Side-chain edits in a minibinder designed against a GNAT acetyltransferase domain

Target, a GNAT domain-containing protein from Pseudomonadota: MDITIRPAQLSDVEAIFTVRTSVTENHLSREEMRDMGITENTVSNMIEEGHCAWVATNHGEVVGFSMILRGKGSLFGLFVLPAYEGRGIGRRLTKIAEQELFKHYDVAWLETDKNSRAAKFYMQLGWSNKTTLDGTLIRLEKQRGS

Starting binder, 67 residues: MKKTPEELEEEMRYARAAVAVYLQLLRQDLSIEEKREIIEAIKEELRKRGYSTKHFERGLRAAGGFQ

In silico complex, binder last:
């Protein structure tokens, strides 16, 4: 299985939403995302700004993505299709996102659900300095070079 | 008192709109304490309307960082 990671393109927007809606943990429907202001248009605008989104492809099919908020120093999203989990794809998508963030920031951060598999995954990748924002919503940080 | 399906749907939409407000505010350079204060203010507004805070809290966890 050959996985290629590349910058996201406008043609990937549908697949990005398909990946995001395919996960069961902390699932969101497209309608729920739209009500929250996360739409095809807002994702397209981020991709057009550039240097903020990547896709993992298997034979041209998007199987995962990562996104950052460049202006805030944040890893914004990381998702892999359930059938493609456990193959190092999430690690590769995170690594590229970290590299871009650390071009401009000494400290990157993210917010996640402390009870999620994602939180454990990030901690295994060296994200730490957990701070509770509300209930199970936490902030994690990573230092450049850590 | 039992809420109608329409009232429950309005409560859920309001909670998701509240998530949208929080996400929009993340465009500002906010400290951790400021984020906590905003989250609590939103929860208090929900309570004043007679709404559960759990739909907002779930939305924050699910959409916090688009994860």

The site spanned target helices, strands and loops. Binder helix 1 lay against target Glu32, Asp35, Met36 and Ile38, and helix 2 against the strand residues Glu111, Thr131 to Asp134 and Arg139. Helix 3 and the tail reached target residues including Arg20, Asp113 and Leu137. All structures and changes in binding described here were computed, not measured. Each variant was made from the current lead, initially the starting binder, and compared with it.

1. Carrying methionine in place of Val19 and isoleucine in place of Leu23, the binder was predicted to be no different from the current lead. Both helix 1 positions now touched target Met36, but position 23 left target Ile38, and binder Arg16 and Ala20 lost their packing on Met36. Contacts seemed to be redistributed without net gain.

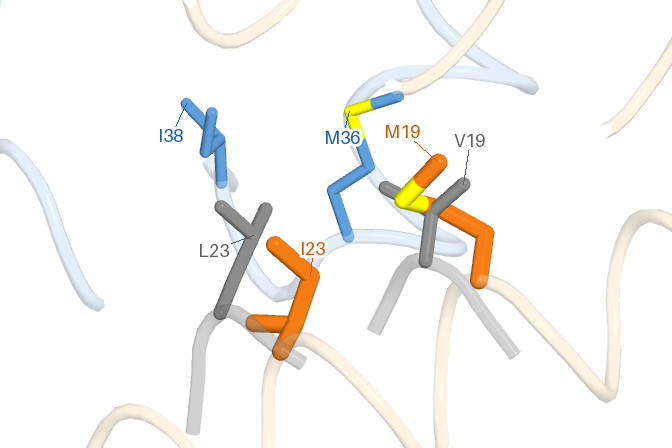
Methionine in place of Val19 and isoleucine in place of Leu23 near target Met36 and Ile38, with old side chains gray, new ones orange and target residues blue. Only one of the repeated predictions is pictured each time, with dashes for its possible hydrogen bonds; the text goes by what most predictions agree on, which may be fewer bonds.

2. With arginine in place of Gln67, the modelled binder appeared to match the current lead. This terminal residue left target Thr112 for Val23 and formed a backbone hydrogen bond with target Leu78. Its charge came close to target Arg117, which may have offset any benefit.

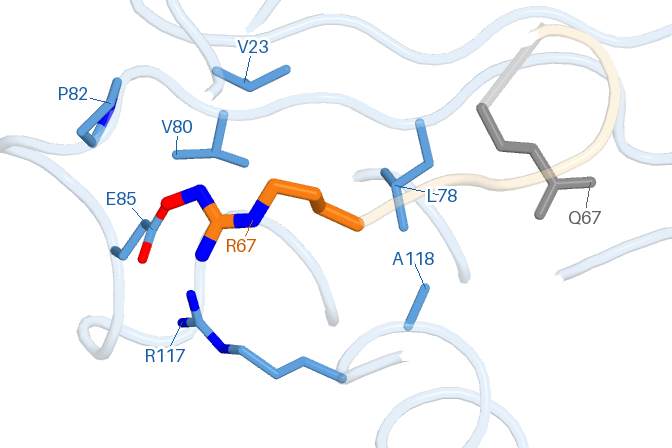
Arginine in place of Gln67, overlaid near target Val23, Leu78 and Arg117.

3. In the variant with valine in place of Arg36 and histidine in place of Phe66, the predicted interaction was preserved. On helix 2, valine still rested on target Leu133 but could not hydrogen-bond to the Thr132 backbone. In the tail, histidine left target Arg20 and hydrogen-bonded to Tyr122 and the Glu111 backbone, possibly compensating.

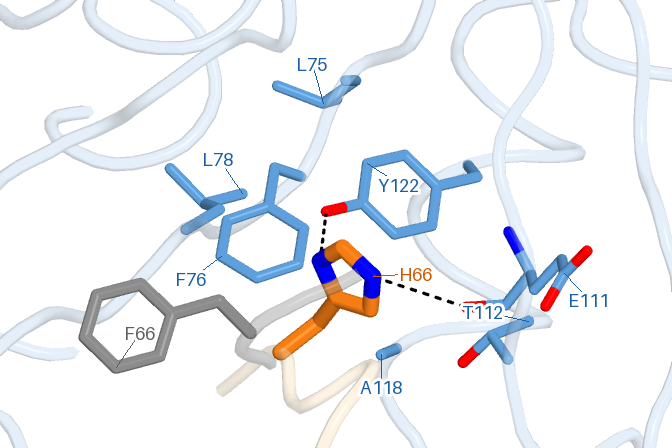
Histidine in place of Phe66, overlaid near target Glu111 and Tyr122.

4. Carrying serine in place of both Gln28 and Arg61, the binder was expected to bind about as well as the current lead. Loop position 28 lost its backbone hydrogen bond to target Lys72. On helix 3, the salt bridge to target Asp113 became a hydrogen bond, suggesting that a neutral polar partner could serve there.

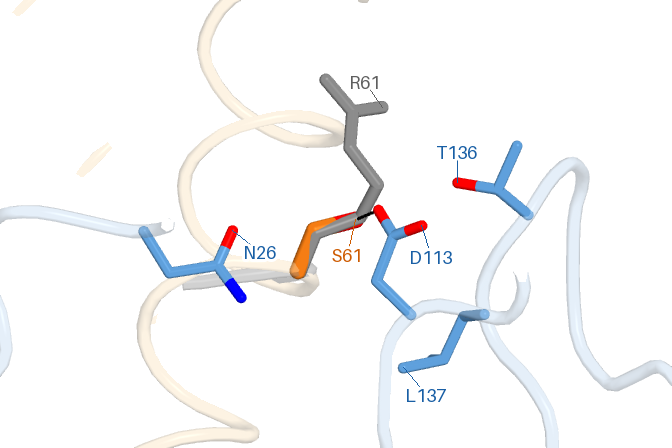
Serine in place of Arg61 beside target Asp113.

5. With lysine in place of Arg16, the binder was predicted to underperform the current lead. From helix 1, arginine had lain against target Glu32, Asp35 and Met36, forming a salt bridge with Asp35; lysine held no stable contact. Charge alone seemed insufficient, perhaps because arginine's flat guanidinium group offers more surface and hydrogen bonds.

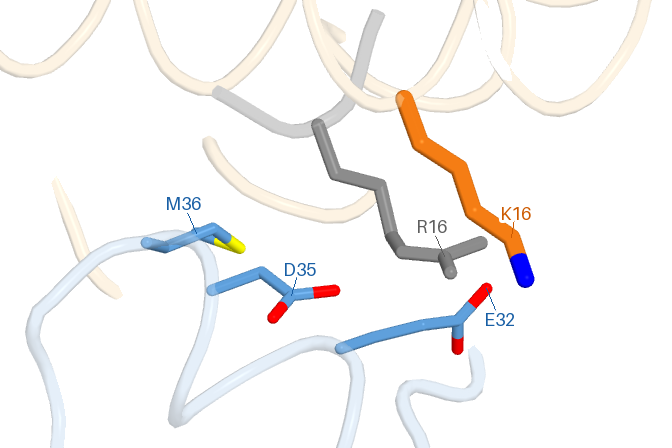
Lysine in place of Arg16 near target Glu32, Asp35 and Met36.

6. In the variant with arginine in place of Lys43 and proline in place of Ala63, the computed interaction was greatly weakened. No reliable bound arrangement emerged. Lys43, on helix 2, had paired with target Asp134, while Ala63 had grazed target Leu28, Met36 and Ile38. Proline may have distorted helix 3, but the edits were not separated.

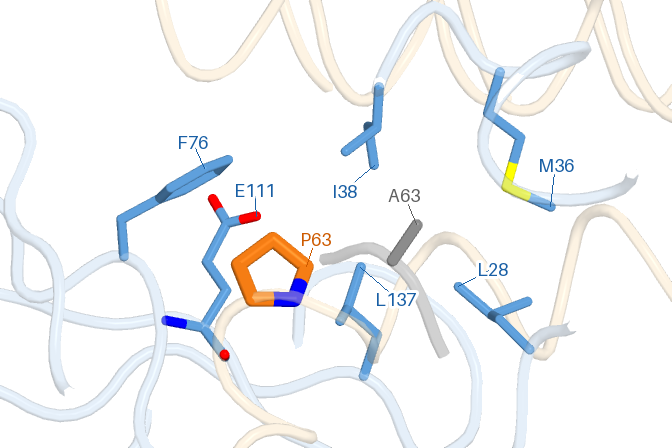
Proline in place of Ala63, laid onto the earlier pose near target Leu28, Met36 and Ile38.

7. Carrying only isoleucine in place of Leu23, the binder was predicted to be weaker than the current lead. Leucine had packed against target Ile38, whereas isoleucine, branched nearer the backbone, merely brushed Met36. The accompanying methionine in variant 1 may have masked this cost.

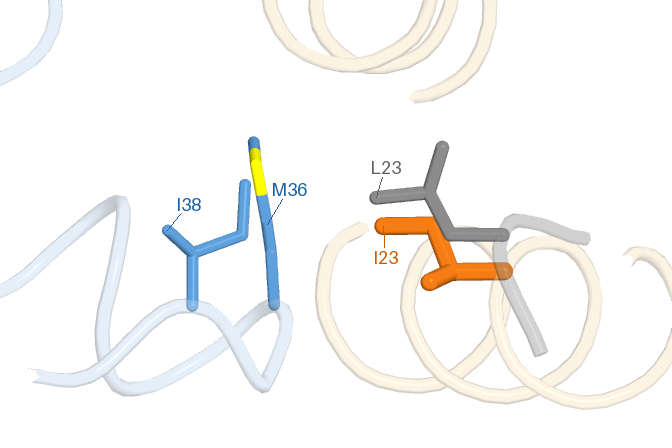
Isoleucine in place of Leu23 near target Met36 and Ile38.

8. With aspartate in place of Ile32, the binder appeared to equal the current lead in predicted binding. This helix 2 position kept contact with target Thr131, added Leu133 and replaced packing on Arg139 with a salt bridge. The ion pair may have just repaid the lost hydrophobic surface.

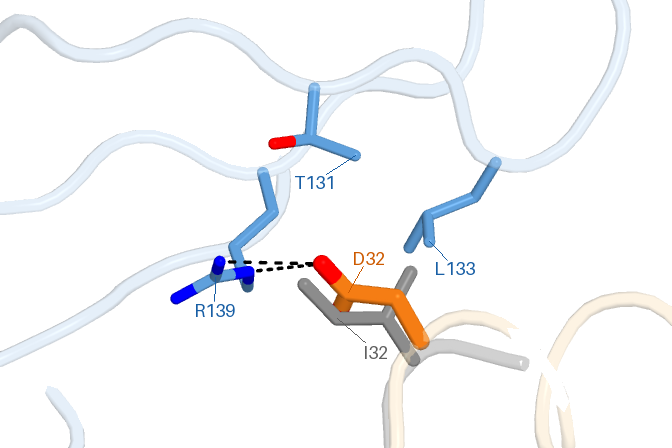
Aspartate in place of Ile32 near target Thr131, Leu133 and Arg139.

9. In the variant with leucine in place of Phe66, the modelled interaction was maintained. The tail residue moved from target Arg20 to the hydrophobic side chains of Leu78, Phe79 and Tyr122. As in variant 3, the tail seemed able to find alternative resting places.

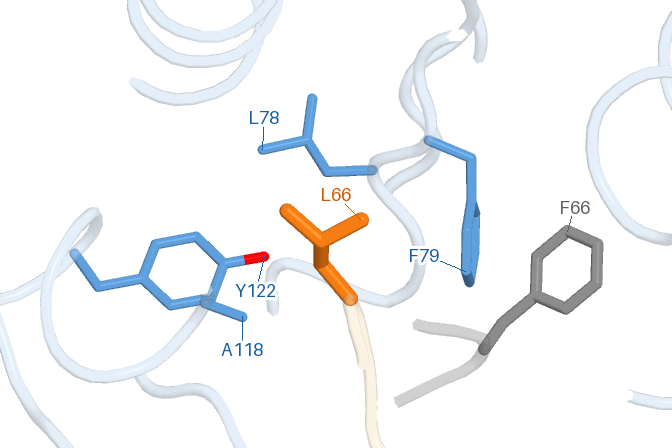
Leucine in place of Phe66, overlaid near target Leu78, Phe79 and Tyr122.

10. Carrying lysine in place of Glu9 and isoleucine in place of Ala63, the binder was predicted to be stronger, and it became the current lead. Position 9, on helix 1, had no lasting target contact either way. Isoleucine only grazed target Leu28, Met36, Ile38 and now Phe76, while binder Gln67 gained packing on target Phe121. Better hydrophobic filling or a more favorable overall charge could have helped, but neither edit was isolated.

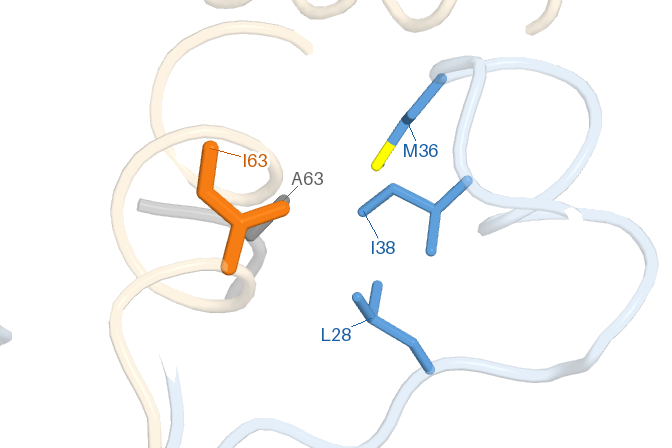
Isoleucine in place of Ala63 near target Leu28, Met36 and Ile38.

11. With leucine in place of Val19, the binder was expected to fall short of the current lead. Position 19 still touched target Met36, but binder Arg16 lost its packing on target Glu32, Asp35 and Met36 and gained a salt bridge to Glu31. Leucine may have unsettled this neighbor, although similar, smaller losses were tolerated in variant 1.

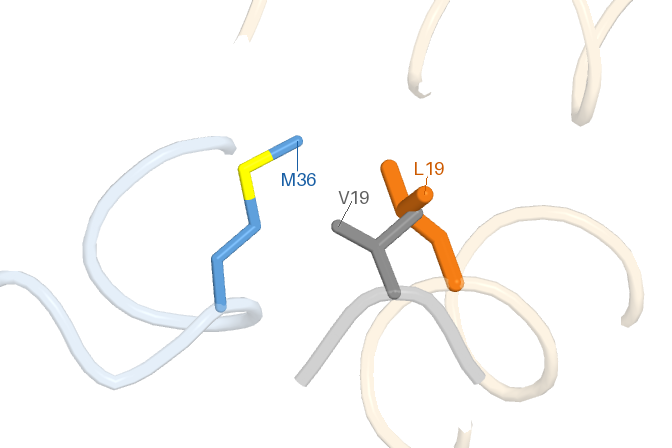
Leucine in place of Val19 beside target Met36.

12. In the variant with tryptophan in place of Arg27 and tyrosine in place of Arg36, the predicted interaction was severely weakened. The binder could not be placed confidently. Arg27, ending helix 1, had made a backbone hydrogen bond to target Lys72, and Arg36 had engaged target Thr132 and Leu133. Either bulky ring, or the lost positive charge, could have been responsible.

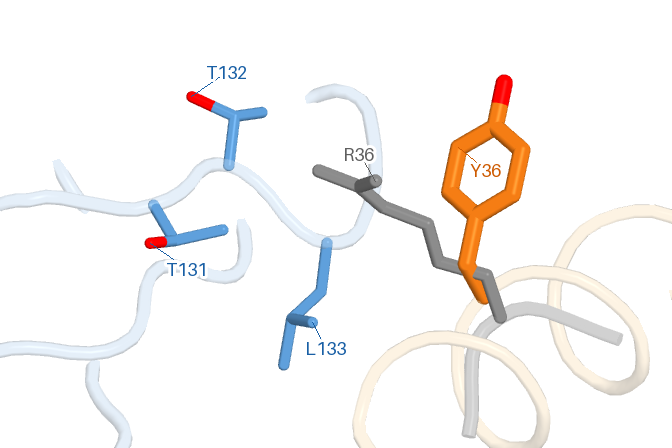
Tyrosine in place of Arg36 near target Thr131, Thr132 and Leu133.

13. Carrying leucine in place of Ile32 and asparagine in place of Leu60, the binder was predicted to be far weaker than the current lead. No dependable pose was found. Ile32 had rested on target Thr131 and Arg139, and Leu60, on helix 3, on target Leu137. Since position 32 had tolerated even aspartate, the polar residue at 60 was the likelier cause, though it was not tested alone.

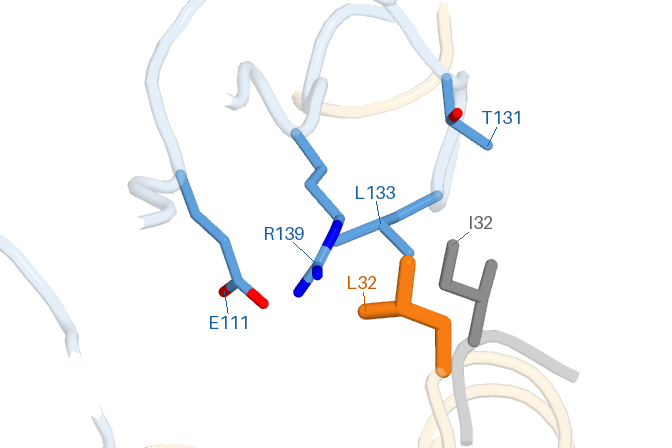
Leucine in place of Ile32, laid onto the earlier pose near target Thr131, Leu133 and Arg139.

14. With arginine in place of Ile32, the modelled binder appeared to underperform the current lead. Arginine kept the packing, added target Leu133 and formed a salt bridge with Glu141, but placed a positive charge beside target Arg139. Repulsion plausibly outweighed these gains, consistent with the tolerance of aspartate here.

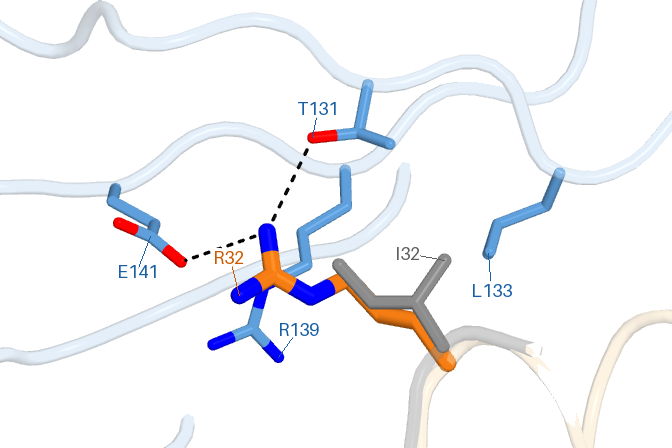
Arginine in place of Ile32 near target Arg139 and Glu141.

15. In the variant with asparagine in place of Leu26, the predicted interaction was strengthened, and this design became the current lead. Near the end of helix 1, leucine had made only glancing contact with target Lys72 and Glu111. Asparagine hydrogen-bonded to Glu111, and a backbone hydrogen bond formed with Lys72. A polar amide probably suited these charged neighbors better, despite some packing lost elsewhere.

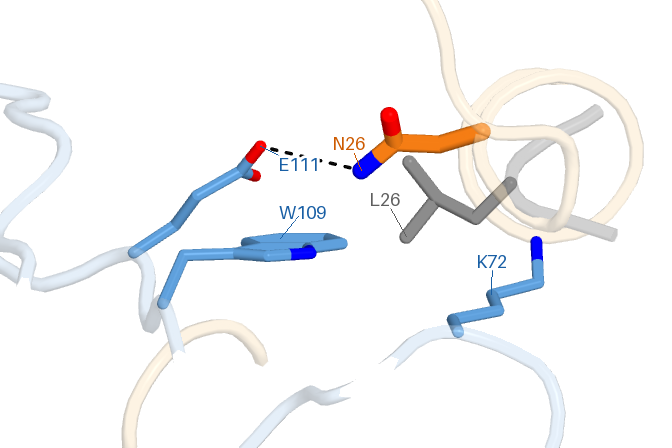
Asparagine in place of Leu26 near target Lys72 and Glu111.

16. Carrying arginine in place of Met12, the binder was predicted to be on a par with the current lead. Neither side chain at this helix 1 position kept contact with the target, which probably explained the indifference.

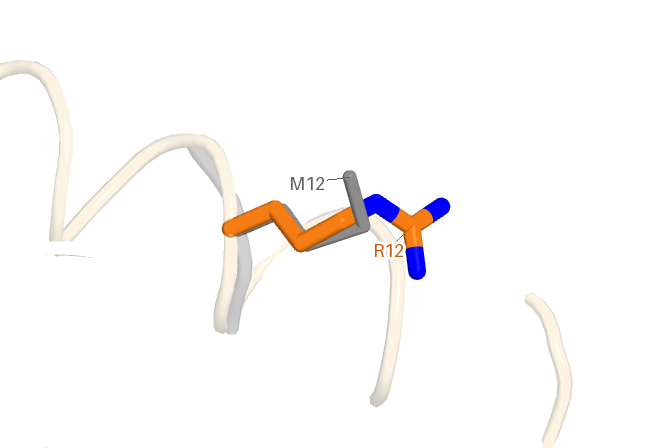
Arginine in place of Met12, with no target residue close enough to be drawn.

17. With tyrosine in place of Arg16, the binder was expected to bind less well than the current lead. Arginine had formed salt bridges with target Glu32 and Asp35 and packed on Met36; tyrosine kept none of this. The pose shifted, with binder Ala17 and Ala18 replacing Val19 and Ala20 against target Met36. As with lysine, an anchor for helix 1 seemed to have been lost.

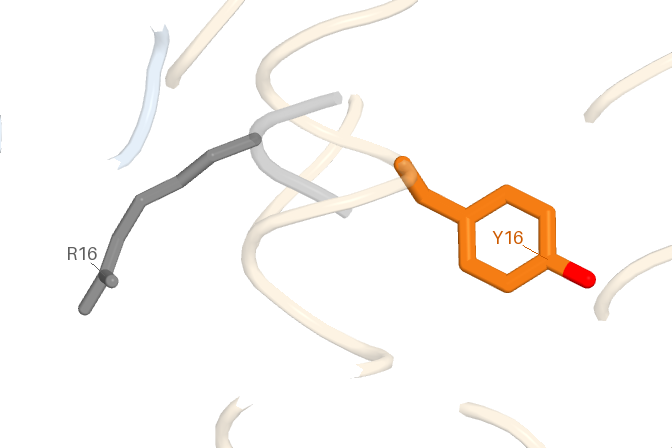
Tyrosine in place of Arg16, overlaid, with no target residue close enough to be drawn.

The best design was variant 15, with lysine in place of Glu9, asparagine in place of Leu26 and isoleucine in place of Ala63. It had a confidently modelled interface and was predicted to bind better than the starting binder.

Final binder: MKKTPEELKEEMRYARAAVAVYLQLNRQDLSIEEKREIIEAIKEELRKRGYSTKHFERGLRAIGGFQ

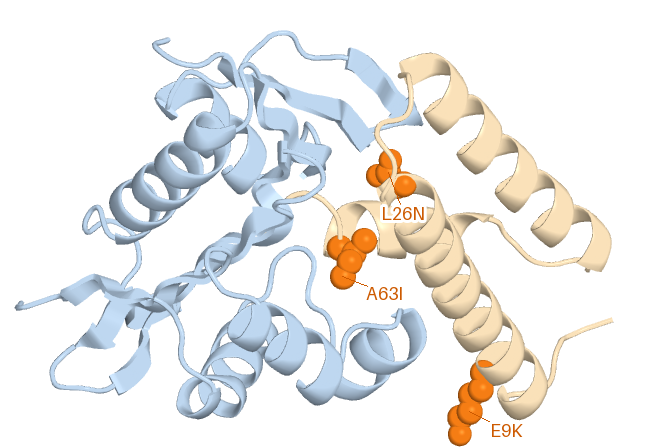
The final complex, with the target pale blue, the binder pale orange and side chains that differ from the start as orange spheres.

The predictions favored arginine at binder position 16, facing target Glu32 and Asp35, and a hydrogen-bonding asparagine at 26, facing target Lys72 and Glu111. Around target Met36 and Ile38, they favored retaining Val19 and Leu23 and, less certainly, isoleucine at 63, which arrived together with Lys9. Position 32 accepted isoleucine or aspartate beside target Arg139, and position 60 probably needed a hydrophobic side chain against target Leu137. Positions 12, 66 and 67 were permissive for the residues tried. The predictions disfavored lysine or tyrosine at 16, leucine at 19, isoleucine alone at 23 and a positive charge at 32. Proline at 63, asparagine at 60 and aromatic rings at 27 and 36 were also suspect, although each appeared only in a double edit.